# Interface changes in a minibinder against glutaredoxin

The target is glutaredoxin from Actinomycetes.

Target sequence: MGEIVVYSADWCGDCRRAKAWFRENGVPFTEVDVEHDEVARERAVGIAGGRKNIPVVVLADGTVLVEPTNTQLASAIAVEG

Starting minibinder sequence: HLSPAEIERRRKEKRKRIDFILAQIMSDTGKVIKILKEGDLSSPATVEEFIYLLEKIRDRLIALRKVILSN

The predicted pose of the binder on its target:
Amino acid sequence: MGEIVVYSADWCGDCRRAKAWFRENGVPFTEVDVEHDEVARERAVGIAGGRKNIPVVVLADGTVLVEPTNTQLASAIAVEG
Amino acid sequence: HLSPAEIERRRKEKRKRIDFILAQIMSDTGKVIKILKEGDLSSPATVEEFIYLLEKIRDRLIALRKVILSN
Repeated sequence: MGEIVVYSADWCGDCRRAKAWFRENGVPFTEVDVEHDEVARERAVGIAGGRKNIPVVVLADGTVLVEPTNTQLASAIAVEG
Repeated sequence: HLSPAEIERRRKEKRKRIDFILAQIMSDTGKVIKILKEGDLSSPATVEEFIYLLEKIRDRLIALRKVILSN
């Protein structure tokens, strides 16, 4: 049971864009707020290899995308087929 | 009535939130500098990326100011 996780903050335009893409394409995901949850924020940074950039998107197979474009999201989802 | 330990914990969390946002501003500023040094400024796509980065920086500055001014 793989689920996509998106680490995001409300002020993040790229986070809103990525979430919108998932919704428009019928791809379910769980959103995790990194602004008000210190544990989640530290987890996102750890997953991103120390980078403090968001969104951090974790795909069902564990693949990590940091600040992905919609093209990168589409490519990653298509591969799992 | 906050204990001294809780006051310090809140100060540390506030600093971490500031650092998190500031790191992103610094990264985006670096990208703006790269566009100005290496980009084809006659290209509409390059201008769009430049505007996008400035808007990202502005939004993060607004968020940063809110964190700095919070208790």

All structures and all shifts in binding described here are computed predictions, and none has been measured.

## E13I, R17V, D19E and I21T

Together, E13I, R17V, D19E and I21T are predicted to diminish binding sharply, so the starting design remains the baseline. In its first helix, Glu13, Arg17 and Asp19 form salt bridges with target Arg41, Glu35 and Lys52, respectively, while Ile21 rests against target Trp11. The candidate cannot be placed reliably on the target, plausibly because isoleucine and valine cannot replace the charge pairing at positions 13 and 17.

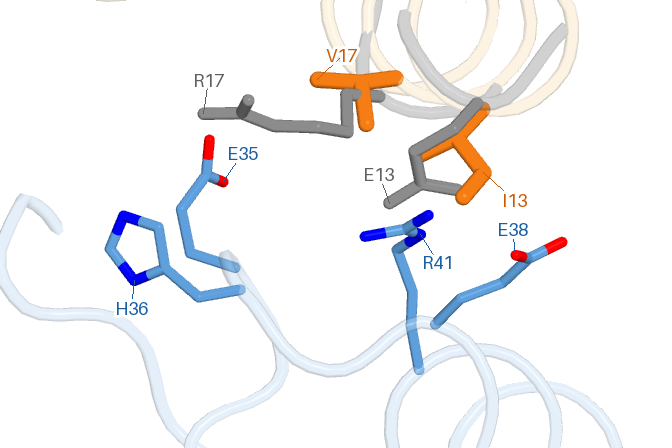
R17V and E13I overlaid on the baseline pose, with old side chains gray, new ones orange, and target Glu35, His36, Glu38 and Arg41 blue. The close-ups each come from a single predicted structure, whose polar contacts are dashed; the discussion ignores those that don't recur across predictions.

## Q24L and A63M

With Q24L and A63M, predicted affinity decreases greatly. Binder Gln24 lies against target Trp11, Lys52 and Asn53 and hydrogen bonds to the Lys52 backbone, while binder Ala63, on the second helix, also meets Trp11. No dependable complex emerges. Leucine cannot make that hydrogen bond and methionine may crowd the tryptophan, so either could be responsible.

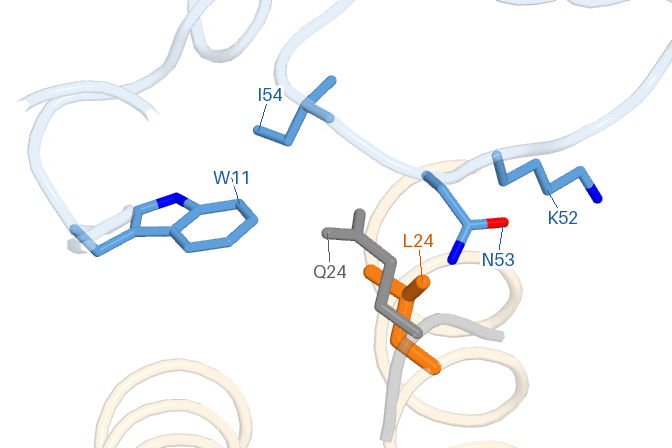
Q24L overlaid on the baseline pose beside target Trp11, Lys52, Asn53 and Ile54.

## E13Q, D19R, Q24E and Y52T

The candidate carrying E13Q, D19R, Q24E and Y52T has decreased predicted affinity. Its placement is uncertain, leaving only the old contacts as a guide. D19R puts a positive charge where the binder pairs with target Lys52, E13Q neutralizes the partner of target Arg41, and threonine may be too short to reach target Asp14 as binder Tyr52 does.

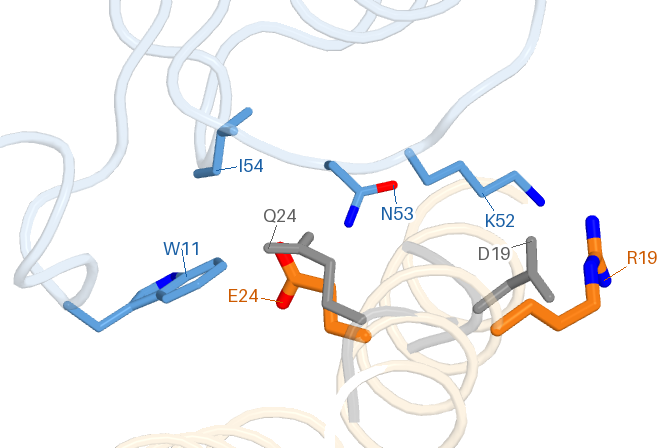
Q24E and D19R laid onto the baseline pose, with target Trp11, Lys52, Asn53 and Ile54.

## Q24K and K56E

Pairing Q24K with K56E is predicted to diminish binding. Binder Lys56 forms salt bridges with target Asp14 and Glu67, which glutamate cannot keep, and Q24K brings a positive charge toward target Lys52. Either might be unfavorable, but the modelled arrangement is too uncertain to tell.

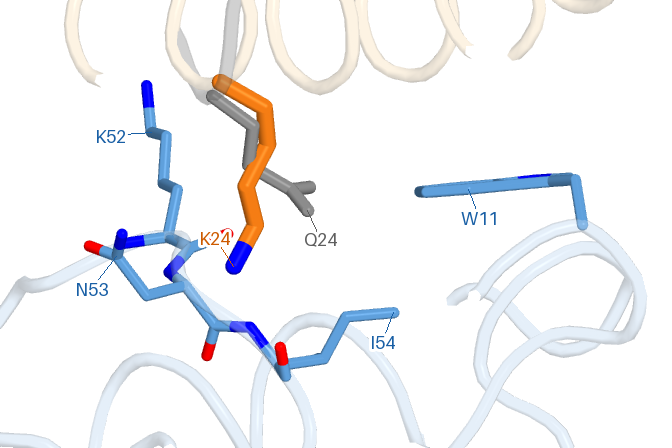
Q24K superimposed on the baseline pose near target Trp11, Lys52, Asn53 and Ile54.

## K16R, I21E, Y52H and D59G

K16R, I21E, Y52H and D59G bring a large decrease in predicted affinity. The candidate finds no well-defined position. I21E replaces a hydrophobic neighbor of target Trp11 with a charge, and glycine at 59 may destabilize the second helix. The other changes are chemically milder, affecting binder Lys16, which pairs with target Glu38 and Glu42, and binder Tyr52, which hydrogen bonds to target Asp14.

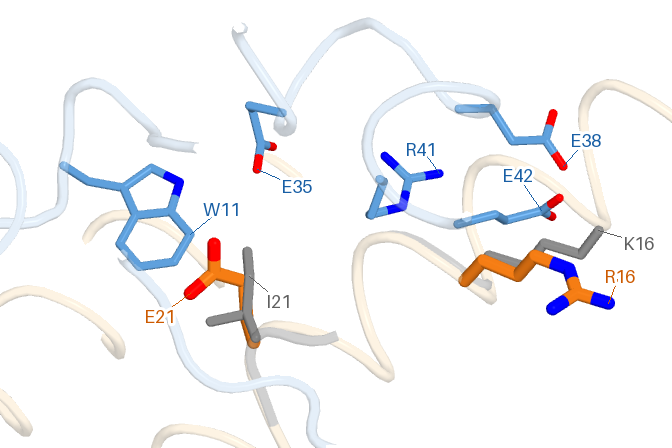
K16R and I21E overlaid on the baseline pose, with target Trp11, Glu35, Glu38, Arg41 and Glu42.

## E13T, A23D, Q24R and D59Y

E13T, A23D, Q24R and D59Y are predicted to diminish binding severely. No trustworthy new contacts can be assigned. In the baseline, binder Ala23 and Gln24 fit against target Lys52, where larger, charged side chains may be hard to accommodate. Threonine at 13 also gives up the salt bridge to target Arg41.

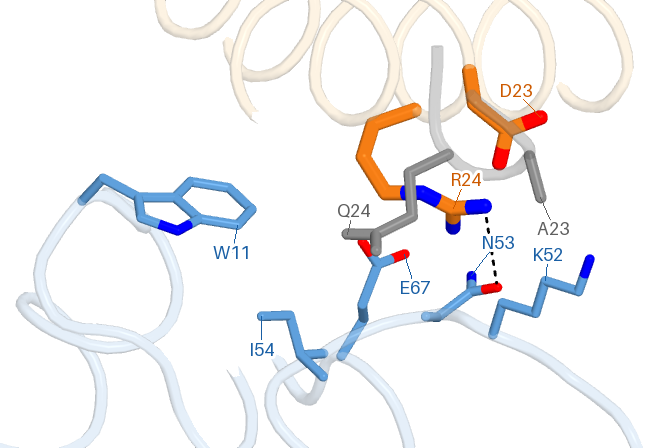
Q24R and A23D with target Trp11, Lys52, Asn53, Ile54 and Glu67.

## A5E and Y52H

A5E with Y52H is predicted to boost binding, and this candidate becomes the baseline. Binder His52 keeps the hydrogen bond to target Asp14 without tyrosine's packing, while position 5 makes no lasting target contact. Binder Asp59 and Arg60 gain hydrogen bonds to the backbones of target Gly13 and Lys52, respectively, and binder Gln24 leaves target Trp11. Target Glu67 loses both its salt bridge with binder Lys31 and its like-charge approach to binder Asp28. The smaller ring may let the binder settle differently, although neither change is tested alone.

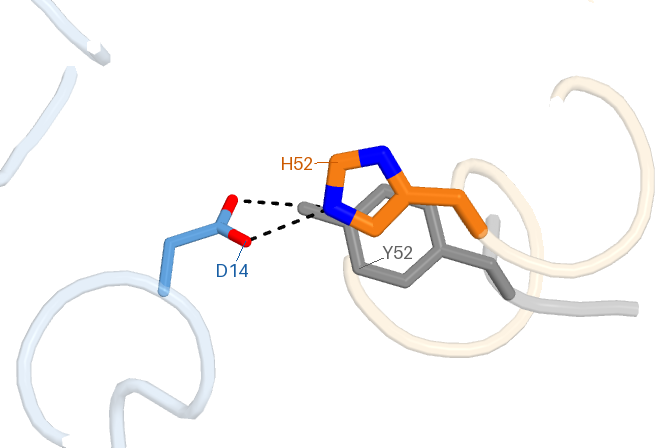
Y52H beside target Asp14.

## K16R, H52L, R60L and V67I

With K16R, H52L, R60L and V67I, predicted affinity decreases. Binder Leu52 loses the hydrogen bond to target Asp14, and Leu60 stays against target Trp11 but cannot bond to the target Lys52 backbone. Binder Arg16 still pairs with target Glu38 yet approaches the like charge of target Arg41, while binder position 67 still only grazes target Glu35. The lost polar contacts, including the bridge from binder Lys56 to target Glu67, may account for the decline.

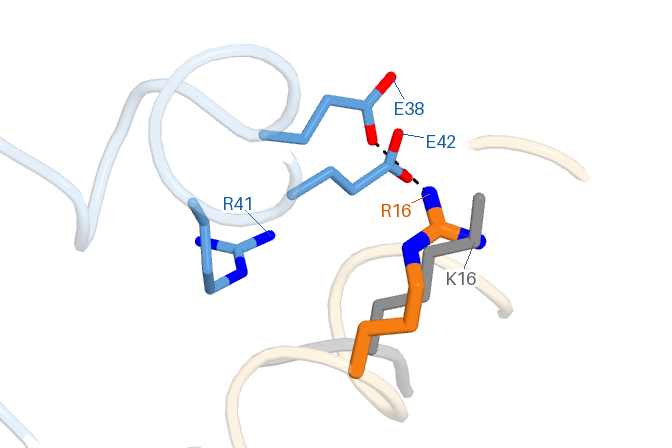
K16R among target Glu38, Arg41 and Glu42.

## E13K, F20S, Q24N and R60Y

Combining E13K, F20S, Q24N and R60Y decreases predicted affinity steeply. In the baseline, binder Phe20 nestles among target Trp11, Val34, Arg41, Val45, Lys52 and Ile54. Small, polar serine would leave this largely hydrophobic pocket unfilled. That is a likely cause, though the candidate has no reliable placement and the other changes may contribute.

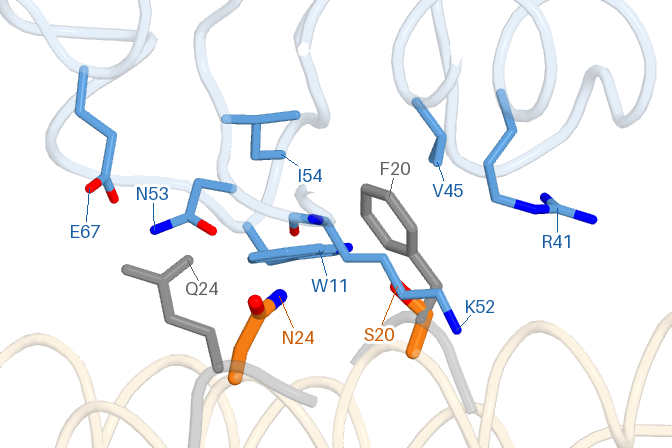
F20S and Q24N laid onto the baseline pose, with target residues including Trp11, Val45, Lys52 and Ile54.

## R17K and R60L

R17K and R60L together are predicted to diminish binding strongly. Binder Arg17 holds target Glu35 through a salt bridge, packing and a hydrogen bond to its backbone, whereas lysine merely brushes target Glu35 and Arg41. Binder Leu60 again keeps target Trp11 and loses the backbone bond. Since R60L also appears in an earlier candidate with a smaller loss, suspicion falls on R17K: arginine's reach and branched hydrogen-bonding group may matter beyond its charge.

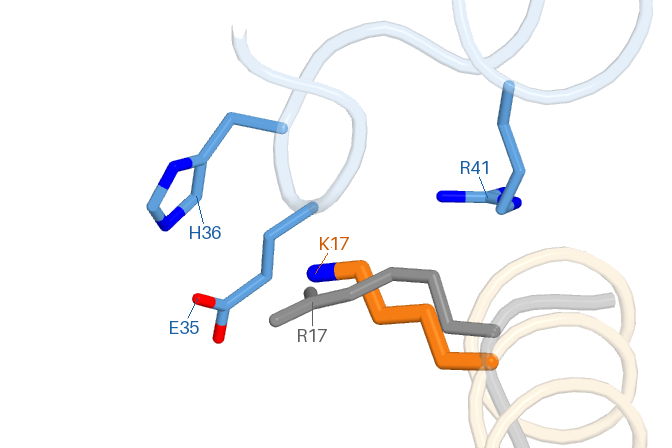
R17K facing target Glu35, His36 and Arg41.

## R17N, K56H, R60D and A63V

For R17N, K56H, R60D and A63V, the decrease in predicted affinity is large. The complex is poorly defined. Asparagine cannot reproduce the salt bridge from binder Arg17 to target Glu35, and mostly neutral histidine is unlikely to replace that from binder Lys56 to target Glu67. The changes at 60 and 63 also alter the surface that meets target Trp11.

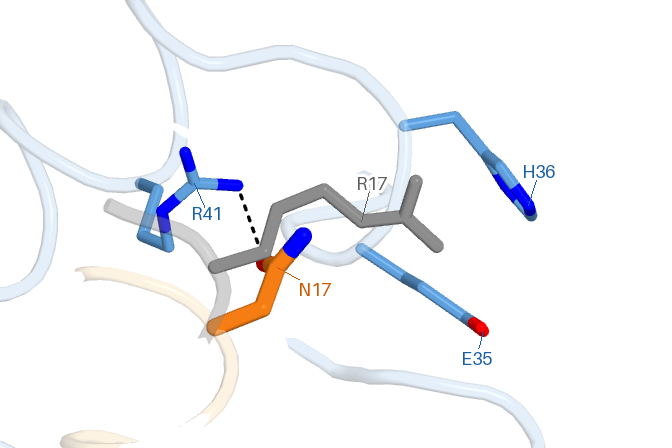
R17N near target Glu35, His36 and Arg41.

## K16R, F20Y, K56E and R60M

K16R, F20Y, K56E and R60M leave predicted affinity essentially unchanged and are not carried forward. Binder Tyr20 occupies the same pocket as phenylalanine, Met60 stays against target Trp11, and binder Arg16 still pairs with target Glu38. Binder Glu56 loses the bridge to target Glu67 but hydrogen bonds to the backbones of target Gly13 and Asp14, despite the latter's like charge. Gains and losses may cancel, and the pocket appears to accept either ring.

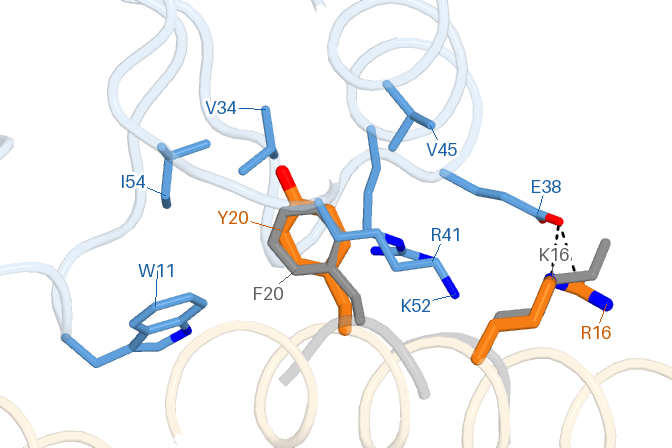
F20Y and K16R with target Trp11, Val34, Glu38, Arg41, Val45, Lys52 and Ile54.

## M26R, K37I, E48D and R60A

With M26R, K37I, E48D and R60A, predicted affinity increases, and all of them enter the baseline. Of these binder positions, only 60 steadily touches the target, where alanine keeps Trp11 and gives up the Lys52 backbone bond. Binder Gln24 now lies against target Trp11 and hydrogen bonds to the backbone of target Ile54. Removing the bulky arginine may make room for this arrangement, but the other changes could also help, perhaps through the fold.

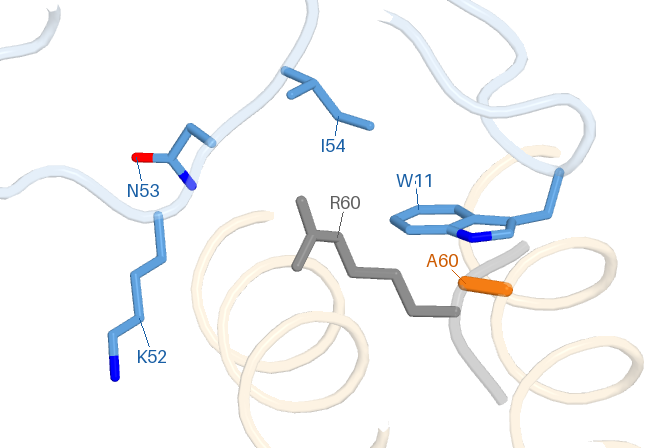
R60A beside target Trp11, Lys52, Asn53 and Ile54.

## E13K, Q24H, E38K and H52Y

After the binder changes E13K, Q24H, E38K and H52Y, predicted binding holds about level, so the baseline stands. Binder Lys13 pairs with target Glu38 in place of the old bridge to target Arg41, and binder Tyr52 hydrogen bonds to target Gly13, Asp14 and Arg17. These contacts may offset the losses at binder His24, which retains target Trp11 but drops the hydrogen bonds to target Ile54 and Glu67. Binder position 38 has no persistent target contact.

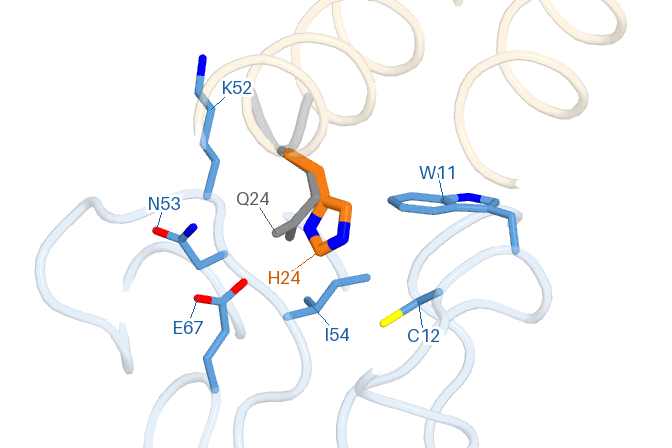
Q24H with target Trp11, Cys12, Lys52, Asn53, Ile54 and Glu67.

## E13F, D19L, I21E and D28H

The set E13F, D19L, I21E and D28H is predicted to diminish binding greatly. Its position on the target is unresolved. Hydrophobic residues at 13 and 19 cannot form the salt bridges to target Arg41 and Lys52, and I21E again puts a charge beside target Trp11. These costs probably outweigh any relief from removing binder Asp28 near target Glu67.

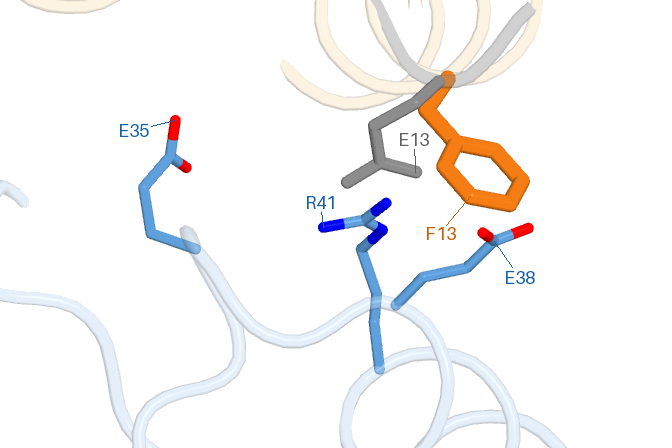
E13F superimposed on the baseline pose near target Glu35, Glu38 and Arg41.

## I21Y and A63Y

With I21Y and A63Y, predicted affinity decreases sharply. Both tyrosines contact target Trp11, and Tyr21 adds a hydrogen bond to target Glu35. However, binder Phe20 loses its packing against Trp11, and binder Asp59 loses its salt bridge to target Arg16. The larger rings may crowd the tryptophan and disturb the surrounding fit.

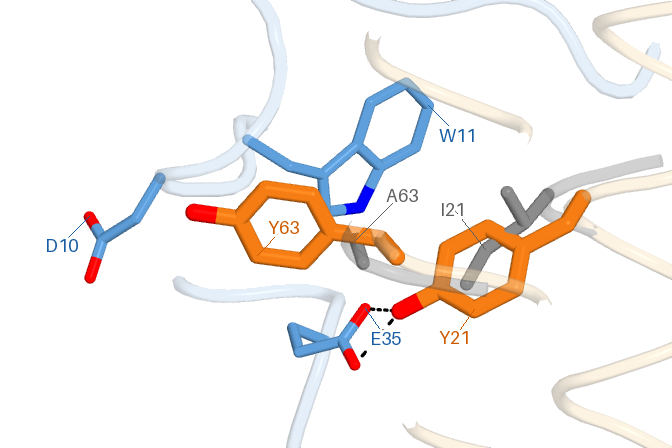
I21Y and A63Y around target Asp10, Trp11 and Glu35.

## K12R, R15L, T29I and V47L

K12R, R15L, T29I and V47L are predicted to boost binding, giving a new baseline. None of these positions contacts the target consistently, before or after. Binder His52 gains packing against target Gly13 and Asp14, but the contacts do not explain how the changes help. An effect on the binder's own helices is possible.

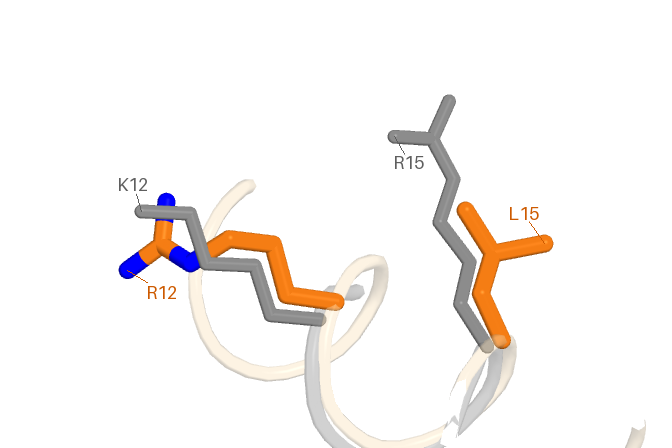
K12R and R15L, with no target residue close enough to be drawn.

## E13D, R17K, F20L and D59R

When E13D, R17K, F20L and D59R are combined, predicted affinity decreases greatly, and the baseline is kept. The candidate's placement is too uncertain to assign new contacts. Leucine may underfill the pocket that binder Phe20 occupies, and D59R puts a like charge where binder Asp59 pairs with target Arg16. E13D and R17K keep their charges but shorten the side chains that reach target Arg41 and Glu35, so any of the changes could contribute.

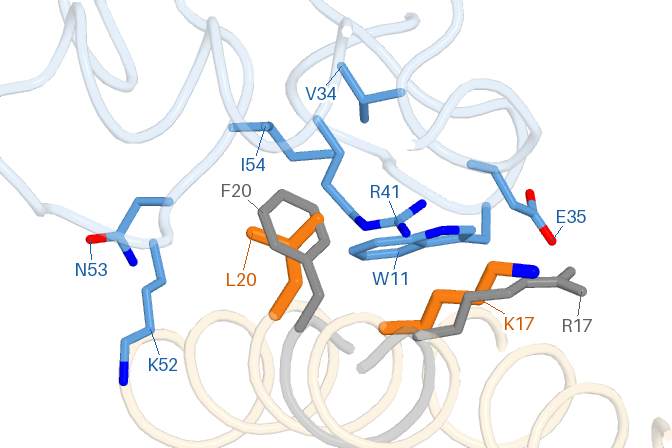
F20L and R17K with target Trp11, Val34, Glu35, Arg41, Lys52, Asn53 and Ile54.

## The resulting design

The best design carries A5E, K12R, R15L, M26R, T29I, K37I, V47L, E48D, Y52H and R60A. Its predicted affinity is far above that of the starting design, and its interface is modelled with confidence.

Final sequence: HLSPEEIERRRREKLKRIDFILAQIRSDIGKVIKILIEGDLSSPATLDEFIHLLEKIRDALIALRKVILSN

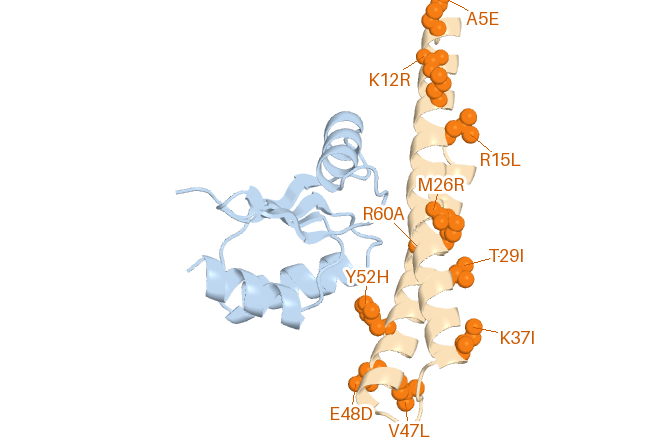
The whole final complex, with the target pale blue, the binder pale orange and side chains that differ from the start as orange spheres.

The predictions favor an aromatic residue at binder position 20, filling the pocket around target Trp11, Val34, Val45 and Ile54. Phenylalanine serves, and tyrosine appears tolerated. Around Trp11 they favor modest nonpolar side chains, namely binder Ile21, Ala60 and Ala63, with Gln24 adding hydrogen bonds to the target Ile54 backbone and to target Glu67.

Around this core, the favored design complements the target's charges. On the first helix, binder Arg17 grips target Glu35, Lys16 pairs with target Glu38 and Glu42, and Asp19 pairs with target Lys52. On the second, binder Lys56 meets target Asp14 and Glu67, while binder Glu49 and Asp59 meet target Arg17 and Arg16, respectively. Binder position 52 suits a ring that can hydrogen bond to target Asp14, either histidine or tyrosine. Binder positions 13 and 56 tolerate charge reversal in some combinations.

The predictions disfavor candidates that replace binder Arg17, even with lysine, remove the ring at 20, put a polar or charged group at 21, or add bulk at 63. Every improvement includes changes outside the contact surface, so those positions also merit exploration. Because all changes come in groups, these preferences for single positions remain inferences.